Engineer: The target is a DUF2564 family protein from Bacillaceae: MTRPSEERYGYNELKQVEMAIKSAEHMVGQATRSMDEGQLQAATQALEDAKKQYYDAFSHQTGVDQAFFEFSSELIDKLSHQLDEARD

The starting design is a 92-residue minibinder: PSIEEILLDILEYYFIKLFNAKTLEEARKTGEDIKEIVRNAAAAGEITFEVLLFILNNLREAKKMAKASGSKKLQALVEKYKREIKDILMNA

Backbone model:
Amino acid sequence: MTRPSEERYGYNELKQVEMAIKSAEHMVGQATRSMDEGQLQAATQALEDAKKQYYDAFSHQTGVDQAFFEFSSELIDKLSHQLDEARD
Amino acid sequence: PSIEEILLDILEYYFIKLFNAKTLEEARKTGEDIKEIVRNAAAAGEITFEVLLFILNNLREAKKMAKASGSKKLQALVEKYKREIKDILMNA
């Protein structure tokens, strides 16, 4: 089994995606607890930024990171649904 | 060794044990062990990006192994643990 390496090509791009998703997740959690419209709008923007980074990284992937992109897609979808429900 | 290195070593041992399981019951027990290790690591804040990638990649390999085995029961069992472990990681 091969362990991930921070020196592998594309590794830092994936870490940036993971960090963007975590930032969006934090902001969604805050916004949904407060139900503050300004916080909801900021969380929406953070999630859109994470999606953009996700798709940019996805366009560069060679298949070796498929599990990460599948997991990240599911998490992005979860956050999208949380925001949709909060705005209903 | 770092906490991260120790956790990676432990996870590697248990994933190898899962890949080498000779019975469905051995696979089930090992799956429960992996799930508990991940749950405890997540609760302790020990799931780094390296650990996350290692877990996700090995869950994918477990699915490939189960598919190659031709056993529908093993495939169902691995899918169950893959989903449960991914849920822990998504909620950490």

Where do they meet?

Analyst: The target offers a helical surface, including Tyr11, Leu14, Phe68 and Phe71, and an N-terminal loop running from Met1 through Arg3, Pro4 and Glu6. The binder's helix 1 meets the loop, helix 3 spans both regions, and helix 4 lies against the target's Phe71, Glu74 and Lys78. All structures and effects here are computed predictions of the interface, not measurements.

Engineer: What does p.Glu50Ala do, in the binder's helix 3?

Analyst: It is predicted to be beneficial, and becomes the parent. Glu50 packs against the target's Pro4 and Tyr11 and hydrogen-bonds to the tyrosine. Alanine only grazes them, but binder Leu53 gains Tyr11 and binder Glu12 gains Met1. Removing an acid near the target's Glu6 may outweigh the lost bond.

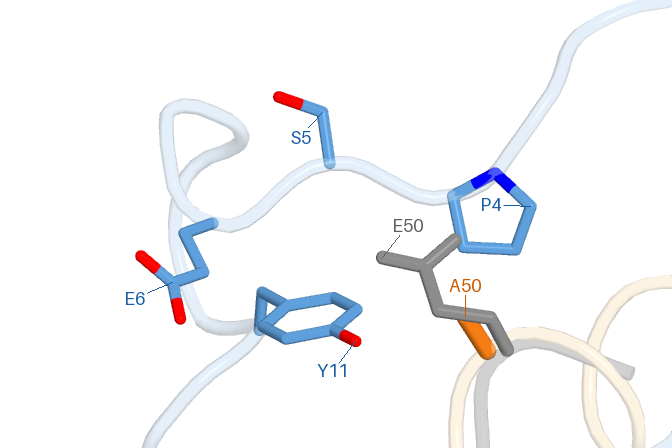
The site of p.Glu50Ala, with the old side chain gray, the new one orange, and target residues Pro4, Ser5, Glu6 and Tyr11 blue. Only one of the repeated predictions is pictured each time, with dashes for its possible hydrogen bonds; a bond that most other predictions lack is treated as absent in the text.

Engineer: And p.Phe49Ile + p.Asn58Leu, in the same helix?

Analyst: That variant is predicted to bind far more weakly. Phe49 spreads across the target's Tyr11, Leu14, Lys15, Glu18 and Phe68, whereas isoleucine misses Leu14. Leu58 keeps asparagine's contact with target Met1, but binder Glu12 and Phe15 lose theirs. The missing ring may matter, though the mutations can't be separated.

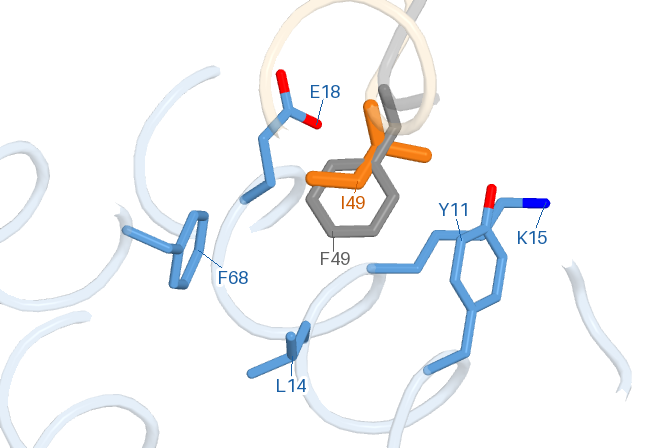
Here p.Phe49Ile appears with target Tyr11, Leu14, Lys15, Glu18 and Phe68.

Engineer: What about p.Ile16Val + p.Arg83Lys, in helices 1 and 4?

Analyst: The pair is predicted to be neutral, so the parent stays. Valine, like isoleucine, rests on target Met1. Lys83 drops arginine's salt bridge to target Glu74, while binder Lys86 gains one to target Glu70, perhaps compensating.

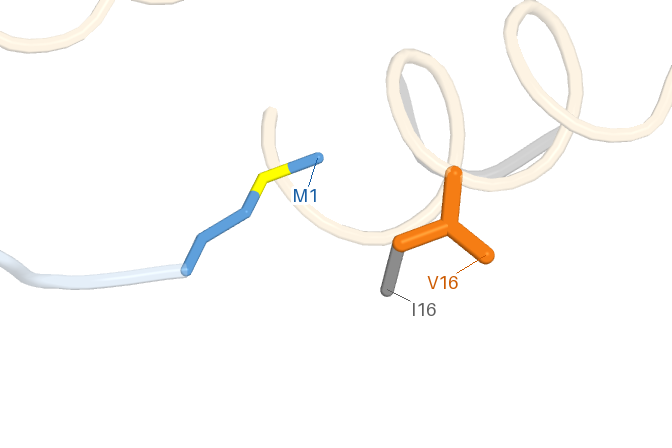
A close-up shows p.Ile16Val and target Met1.

Engineer: How does p.Leu56Phe fare, midway along helix 3?

Analyst: It is computed to be strongly unfavorable. Leu56 nestles against the target's Ala67 and Phe71. With phenylalanine, the complex has no reliable predicted arrangement, so the ring may not fit there.

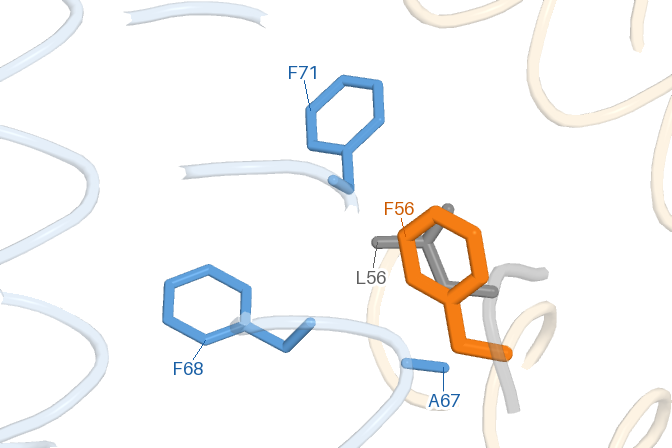
Target Ala67, Phe68 and Phe71 are drawn around p.Leu56Phe.

Engineer: And p.Asn58Tyr?

Analyst: Predicted binding is essentially unchanged, and the parent is kept. Tyrosine takes over asparagine's contact with target Met1, which gains binder Asn57 and Glu61 as neighbors but loses Glu12, Phe15 and Ile16. The methionine seems simply to trade partners.

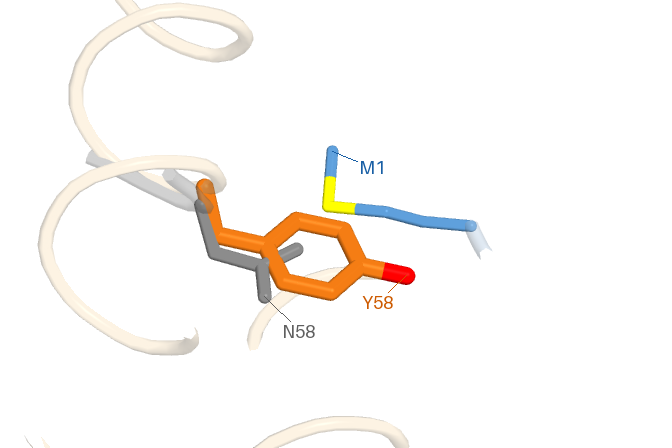
This view shows p.Asn58Tyr with target Met1.

Engineer: What happens with p.Leu56Trp + p.Leu89Phe?

Analyst: Together they are predicted to be highly deleterious. Both leucines, in helices 3 and 4, press on target Phe71, and with the larger rings no trustworthy binding arrangement emerges. Crowding is plausible, but Phe89's share is unknown.

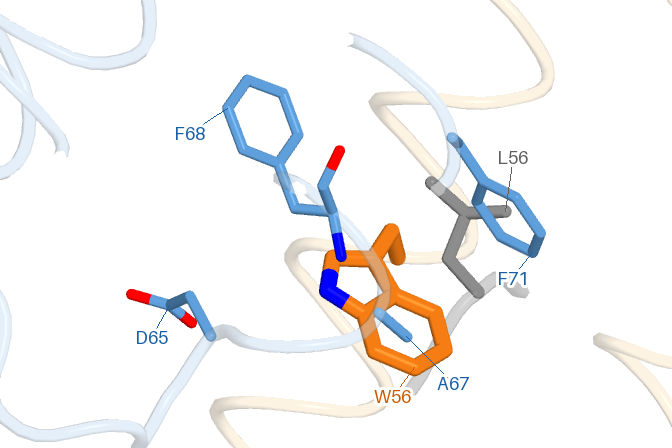
The p.Leu56Trp site is shown with target Asp65, Ala67, Phe68 and Phe71.

Engineer: And a smaller side chain, p.Leu56Val?

Analyst: Much weaker binding is predicted, again without a dependable placement. Valine is hydrophobic but short and branched near the backbone, so it may not reach the target's Ala67 and Phe71 as leucine does. The position appears to need a particular shape.

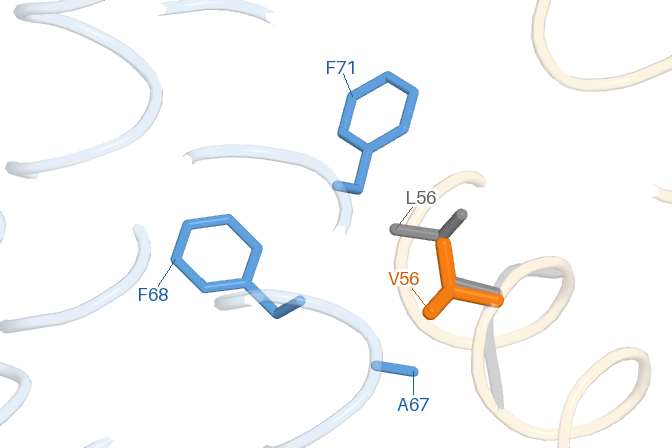
The p.Leu56Val variant is laid onto the parent's pose beside target Ala67, Phe68 and Phe71.

Engineer: What of p.Asp9Asn + p.Phe15Ser + p.Ile16Lys, all in helix 1?

Analyst: This design is predicted to bind more tightly, and is the new parent. Asp9's salt bridge to target Arg3 becomes a hydrogen bond. Ser15 still contacts target Met1, while Lys16 only brushes it. Binder Phe54 gains target Thr2, and binder Met90 gains a backbone hydrogen bond with target Lys78. The loop may settle differently, but no single mutation can be credited.

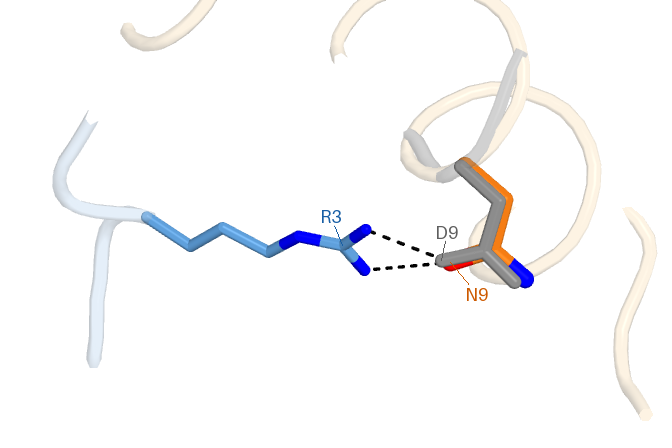
A close-up shows p.Asp9Asn and target Arg3.

Engineer: From there, p.Asn9Asp + p.Ala50Lys?

Analyst: The combination is computed to be favorable, and both mutations carry forward. Asp9 restores the salt bridge to target Arg3. Where alanine hardly reaches the target, Lys50 lies along Pro4 and forms a salt bridge with Glu6. Both suit the loop's charges, though this step can't divide the gain.

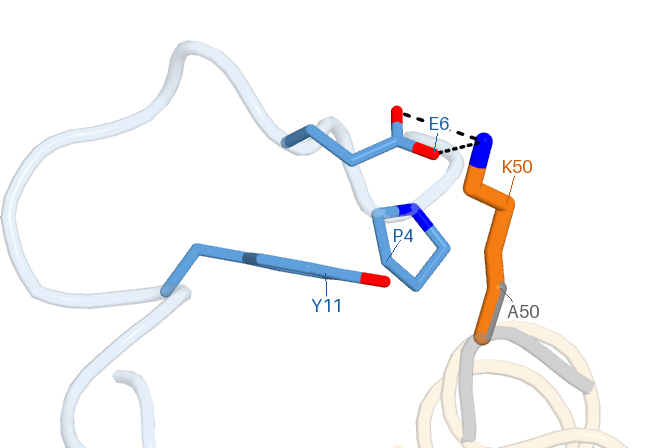
Here p.Ala50Lys appears with target Pro4, Glu6 and Tyr11.

Engineer: How about p.Leu53Ile, in helix 3?

Analyst: Binding is predicted to weaken. Leu53 touches the target's Pro4, Tyr11 and Phe68, linking loop and helices. Isoleucine loses Tyr11, probably because its branch sits closer to the backbone.

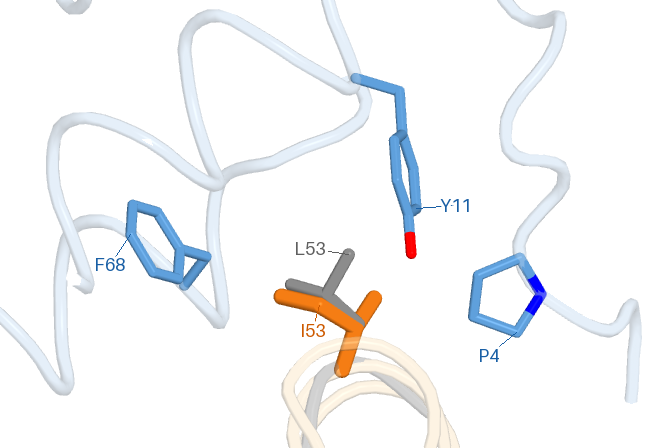
Target Pro4, Tyr11 and Phe68 are drawn around p.Leu53Ile.

Engineer: And next door, p.Phe54Val?

Analyst: That is predicted to be severely deleterious. Phe54 lies along the target's Met1, Thr2, Arg3 and Pro4, and valine retains only Pro4. Binder Lys50 also loses its salt bridge to target Glu6, suggesting that the ring positions the loop for other contacts.

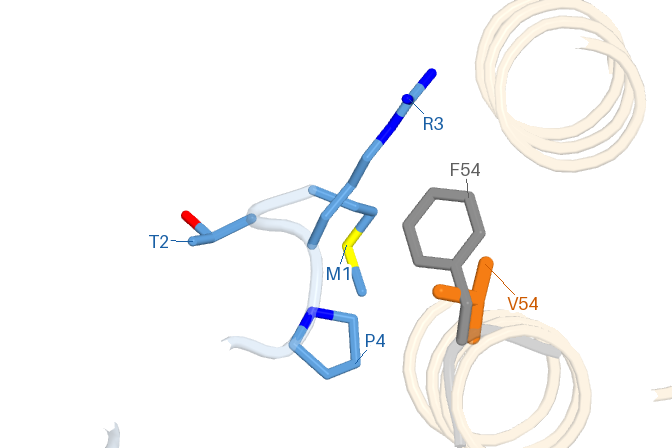
This view shows p.Phe54Val with target Met1, Thr2, Arg3 and Pro4.

Engineer: What does p.Asn58Lys + p.Asn91Glu give?

Analyst: Weaker predicted binding. Lys58 scarcely meets target Met1, which also loses binder Ser15, Lys16 and Phe19. At the end of helix 4, Glu91 gives up asparagine's hydrogen bond to target Lys78 and only skims it, despite the opposite charges. A new salt bridge from binder Arg60 to target Glu70 apparently can't compensate.

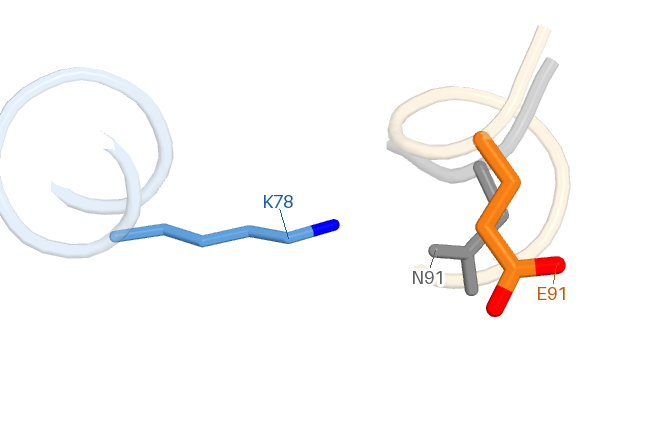
A close-up shows p.Asn91Glu and target Lys78.

Engineer: And p.Leu56Glu?

Analyst: It is computed to be very unfavorable, and leaves the binder's placement uncertain. A carboxylate replacing leucine against the target's Ala67 and Phe71 would probably shed water without finding a charged partner.

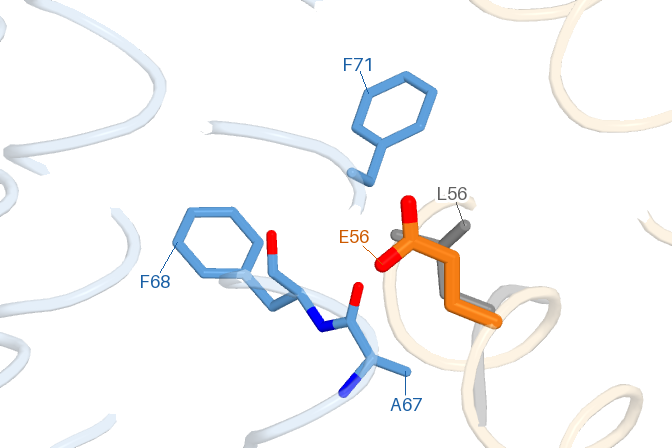
The p.Leu56Glu variant is overlaid on the parent's pose with target Ala67, Phe68 and Phe71.

Engineer: What about p.Lys50Gly?

Analyst: The variant is predicted to bind more weakly. Lysine's contacts with the target's Pro4 and Glu6 vanish, leaving a faint touch on Tyr11. This supports a contribution from Lys50 itself, although glycine may also destabilize the helix.

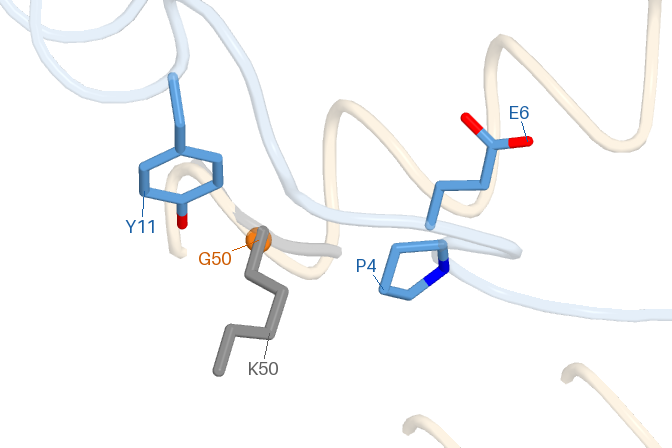
Here p.Lys50Gly appears with target Pro4, Glu6 and Tyr11.

Engineer: How does p.Asp9Asn + p.Phe49Leu + p.Arg60Leu come out?

Analyst: The set is predicted to be deleterious. Asn9 reduces the salt bridge with target Arg3 to a hydrogen bond, and Leu49 keeps all of phenylalanine's partners. In helix 3, Arg60 hydrogen-bonds to target Gln66 and leans on Ala67, while leucine makes no lasting contact. Those polar losses could explain it, but none is isolated.

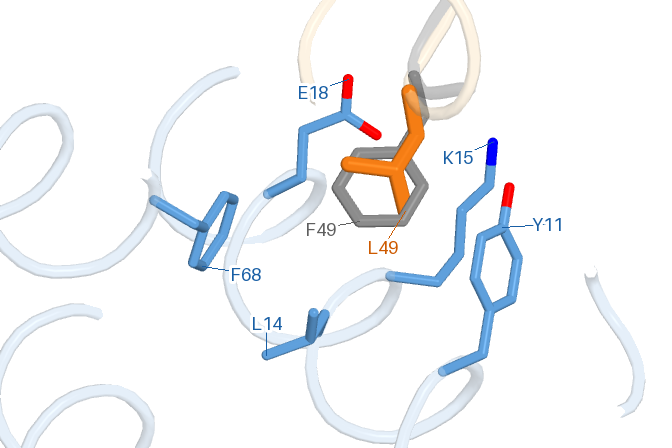
Target Tyr11, Leu14, Lys15, Glu18 and Phe68 are drawn around p.Phe49Leu.

Engineer: And p.Phe54Val + p.Met90Gly?

Analyst: Predicted binding is far weaker, with no well-defined complex. The pair removes both the ring along the target's loop and the helix 4 methionine against target Phe71 and Glu74. Val54 alone is already costly, so glycine's effect is unclear.

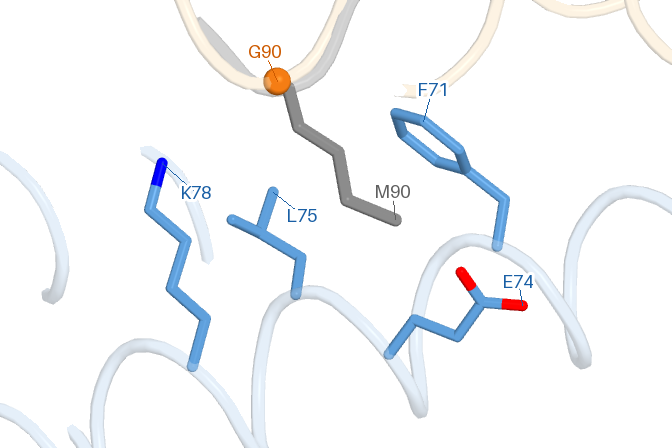
The p.Met90Gly site is laid onto the parent's pose with target Phe71, Glu74, Leu75 and Lys78.

Engineer: What does p.Phe49Thr do?

Analyst: It is computed to be markedly unfavorable. Threonine adds a hydrogen bond to target Glu18 but loses phenylalanine's contacts with Leu14 and Phe68, and binder Lys50 parts from target Glu6. Hydrophobic reach seems worth more here than the new bond.

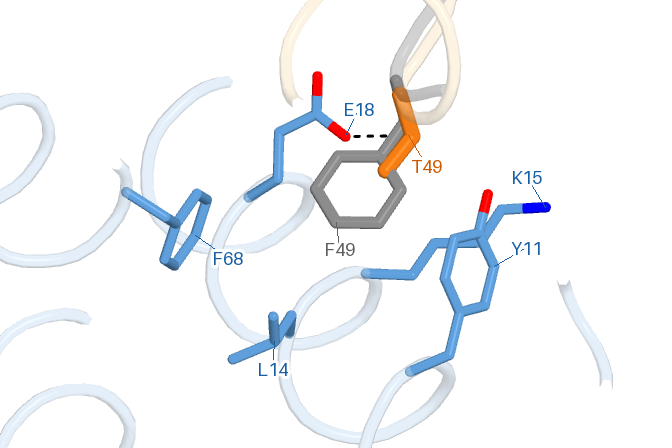
This view shows p.Phe49Thr with target Tyr11, Leu14, Lys15, Glu18 and Phe68.

Engineer: And p.Lys16Met + p.Asn91Asp?

Analyst: That design is predicted to bind more weakly. Met16 contacts target Met1 as lysine does, and Asp91 turns the hydrogen bond with target Lys78 into a salt bridge. These contacts don't explain the decline.

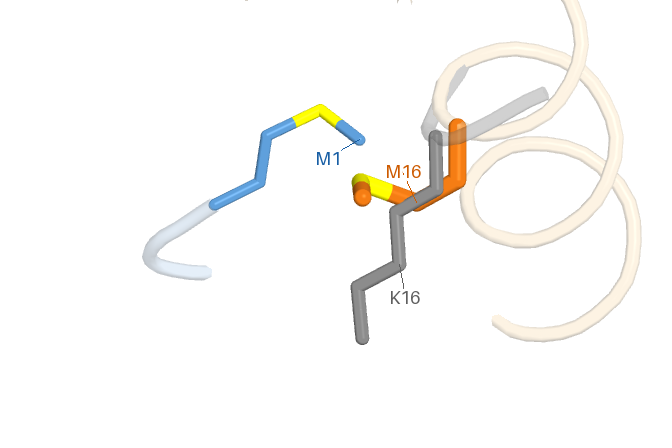
A close-up shows p.Lys16Met and target Met1.

Engineer: What about p.Met90Phe?

Analyst: It is predicted to be strongly deleterious. Met90 fits against the target's Phe71 and Glu74, whereas the phenylalanine variant cannot be placed with confidence. A rigid ring may be unable to follow a surface that flexible methionine can.

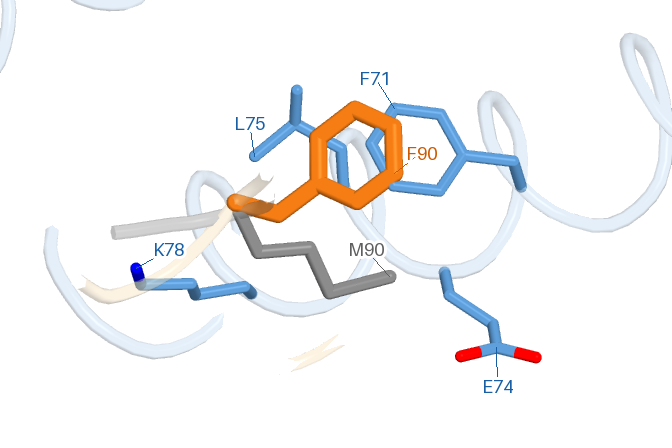
The p.Met90Phe variant is overlaid on the parent's pose with target Phe71, Glu74, Leu75 and Lys78.

Engineer: Which design is best overall?

Analyst: The parent from the ninth step, which differs from the start by p.Phe15Ser + p.Ile16Lys + p.Glu50Lys. It is predicted to bind far more tightly than the start, with a confidently modelled interface: PSIEEILLDILEYYSKKLFNAKTLEEARKTGEDIKEIVRNAAAAGEITFKVLLFILNNLREAKKMAKASGSKKLQALVEKYKREIKDILMNA

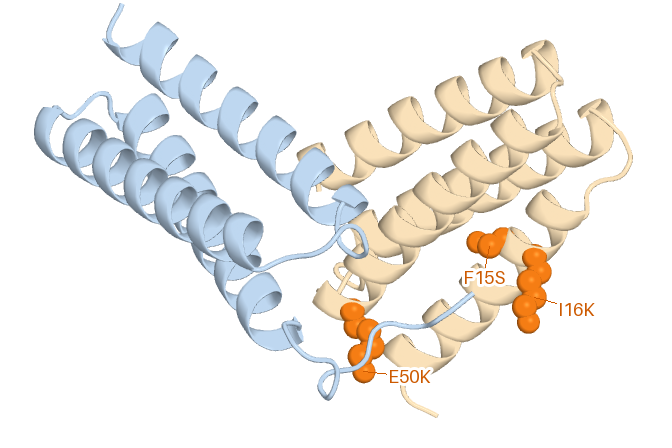
The whole final complex has the target in pale blue, the binder in pale orange, and side chains that differ from the start as orange spheres.

Engineer: So what does this target want from a binder?

Analyst: The predictions favor a closely fitted hydrophobic core. On the binder, that means Phe49 reaching target Leu14 and Phe68, Leu53 touching Tyr11, Phe54 along the N-terminal loop, Leu56 against Ala67 and Phe71, and Met90 beside Phe71.

Around that core, they favor lysine at binder position 50, facing target Glu6. The best design also keeps binder Asp9 and Glu12 at target Arg3, Arg60 at Gln66 and Asn91 at Lys78, though none is tested alone. Near target Met1 there is more latitude: binder positions 15 and 16 accept polar side chains, and 58 accepts tyrosine.

They argue against short or beta-branched replacements in the core, rings at 56 or 90, an acid at 56, and glutamate or glycine at 50. An added hydrogen bond or salt bridge does not by itself mean tighter predicted binding.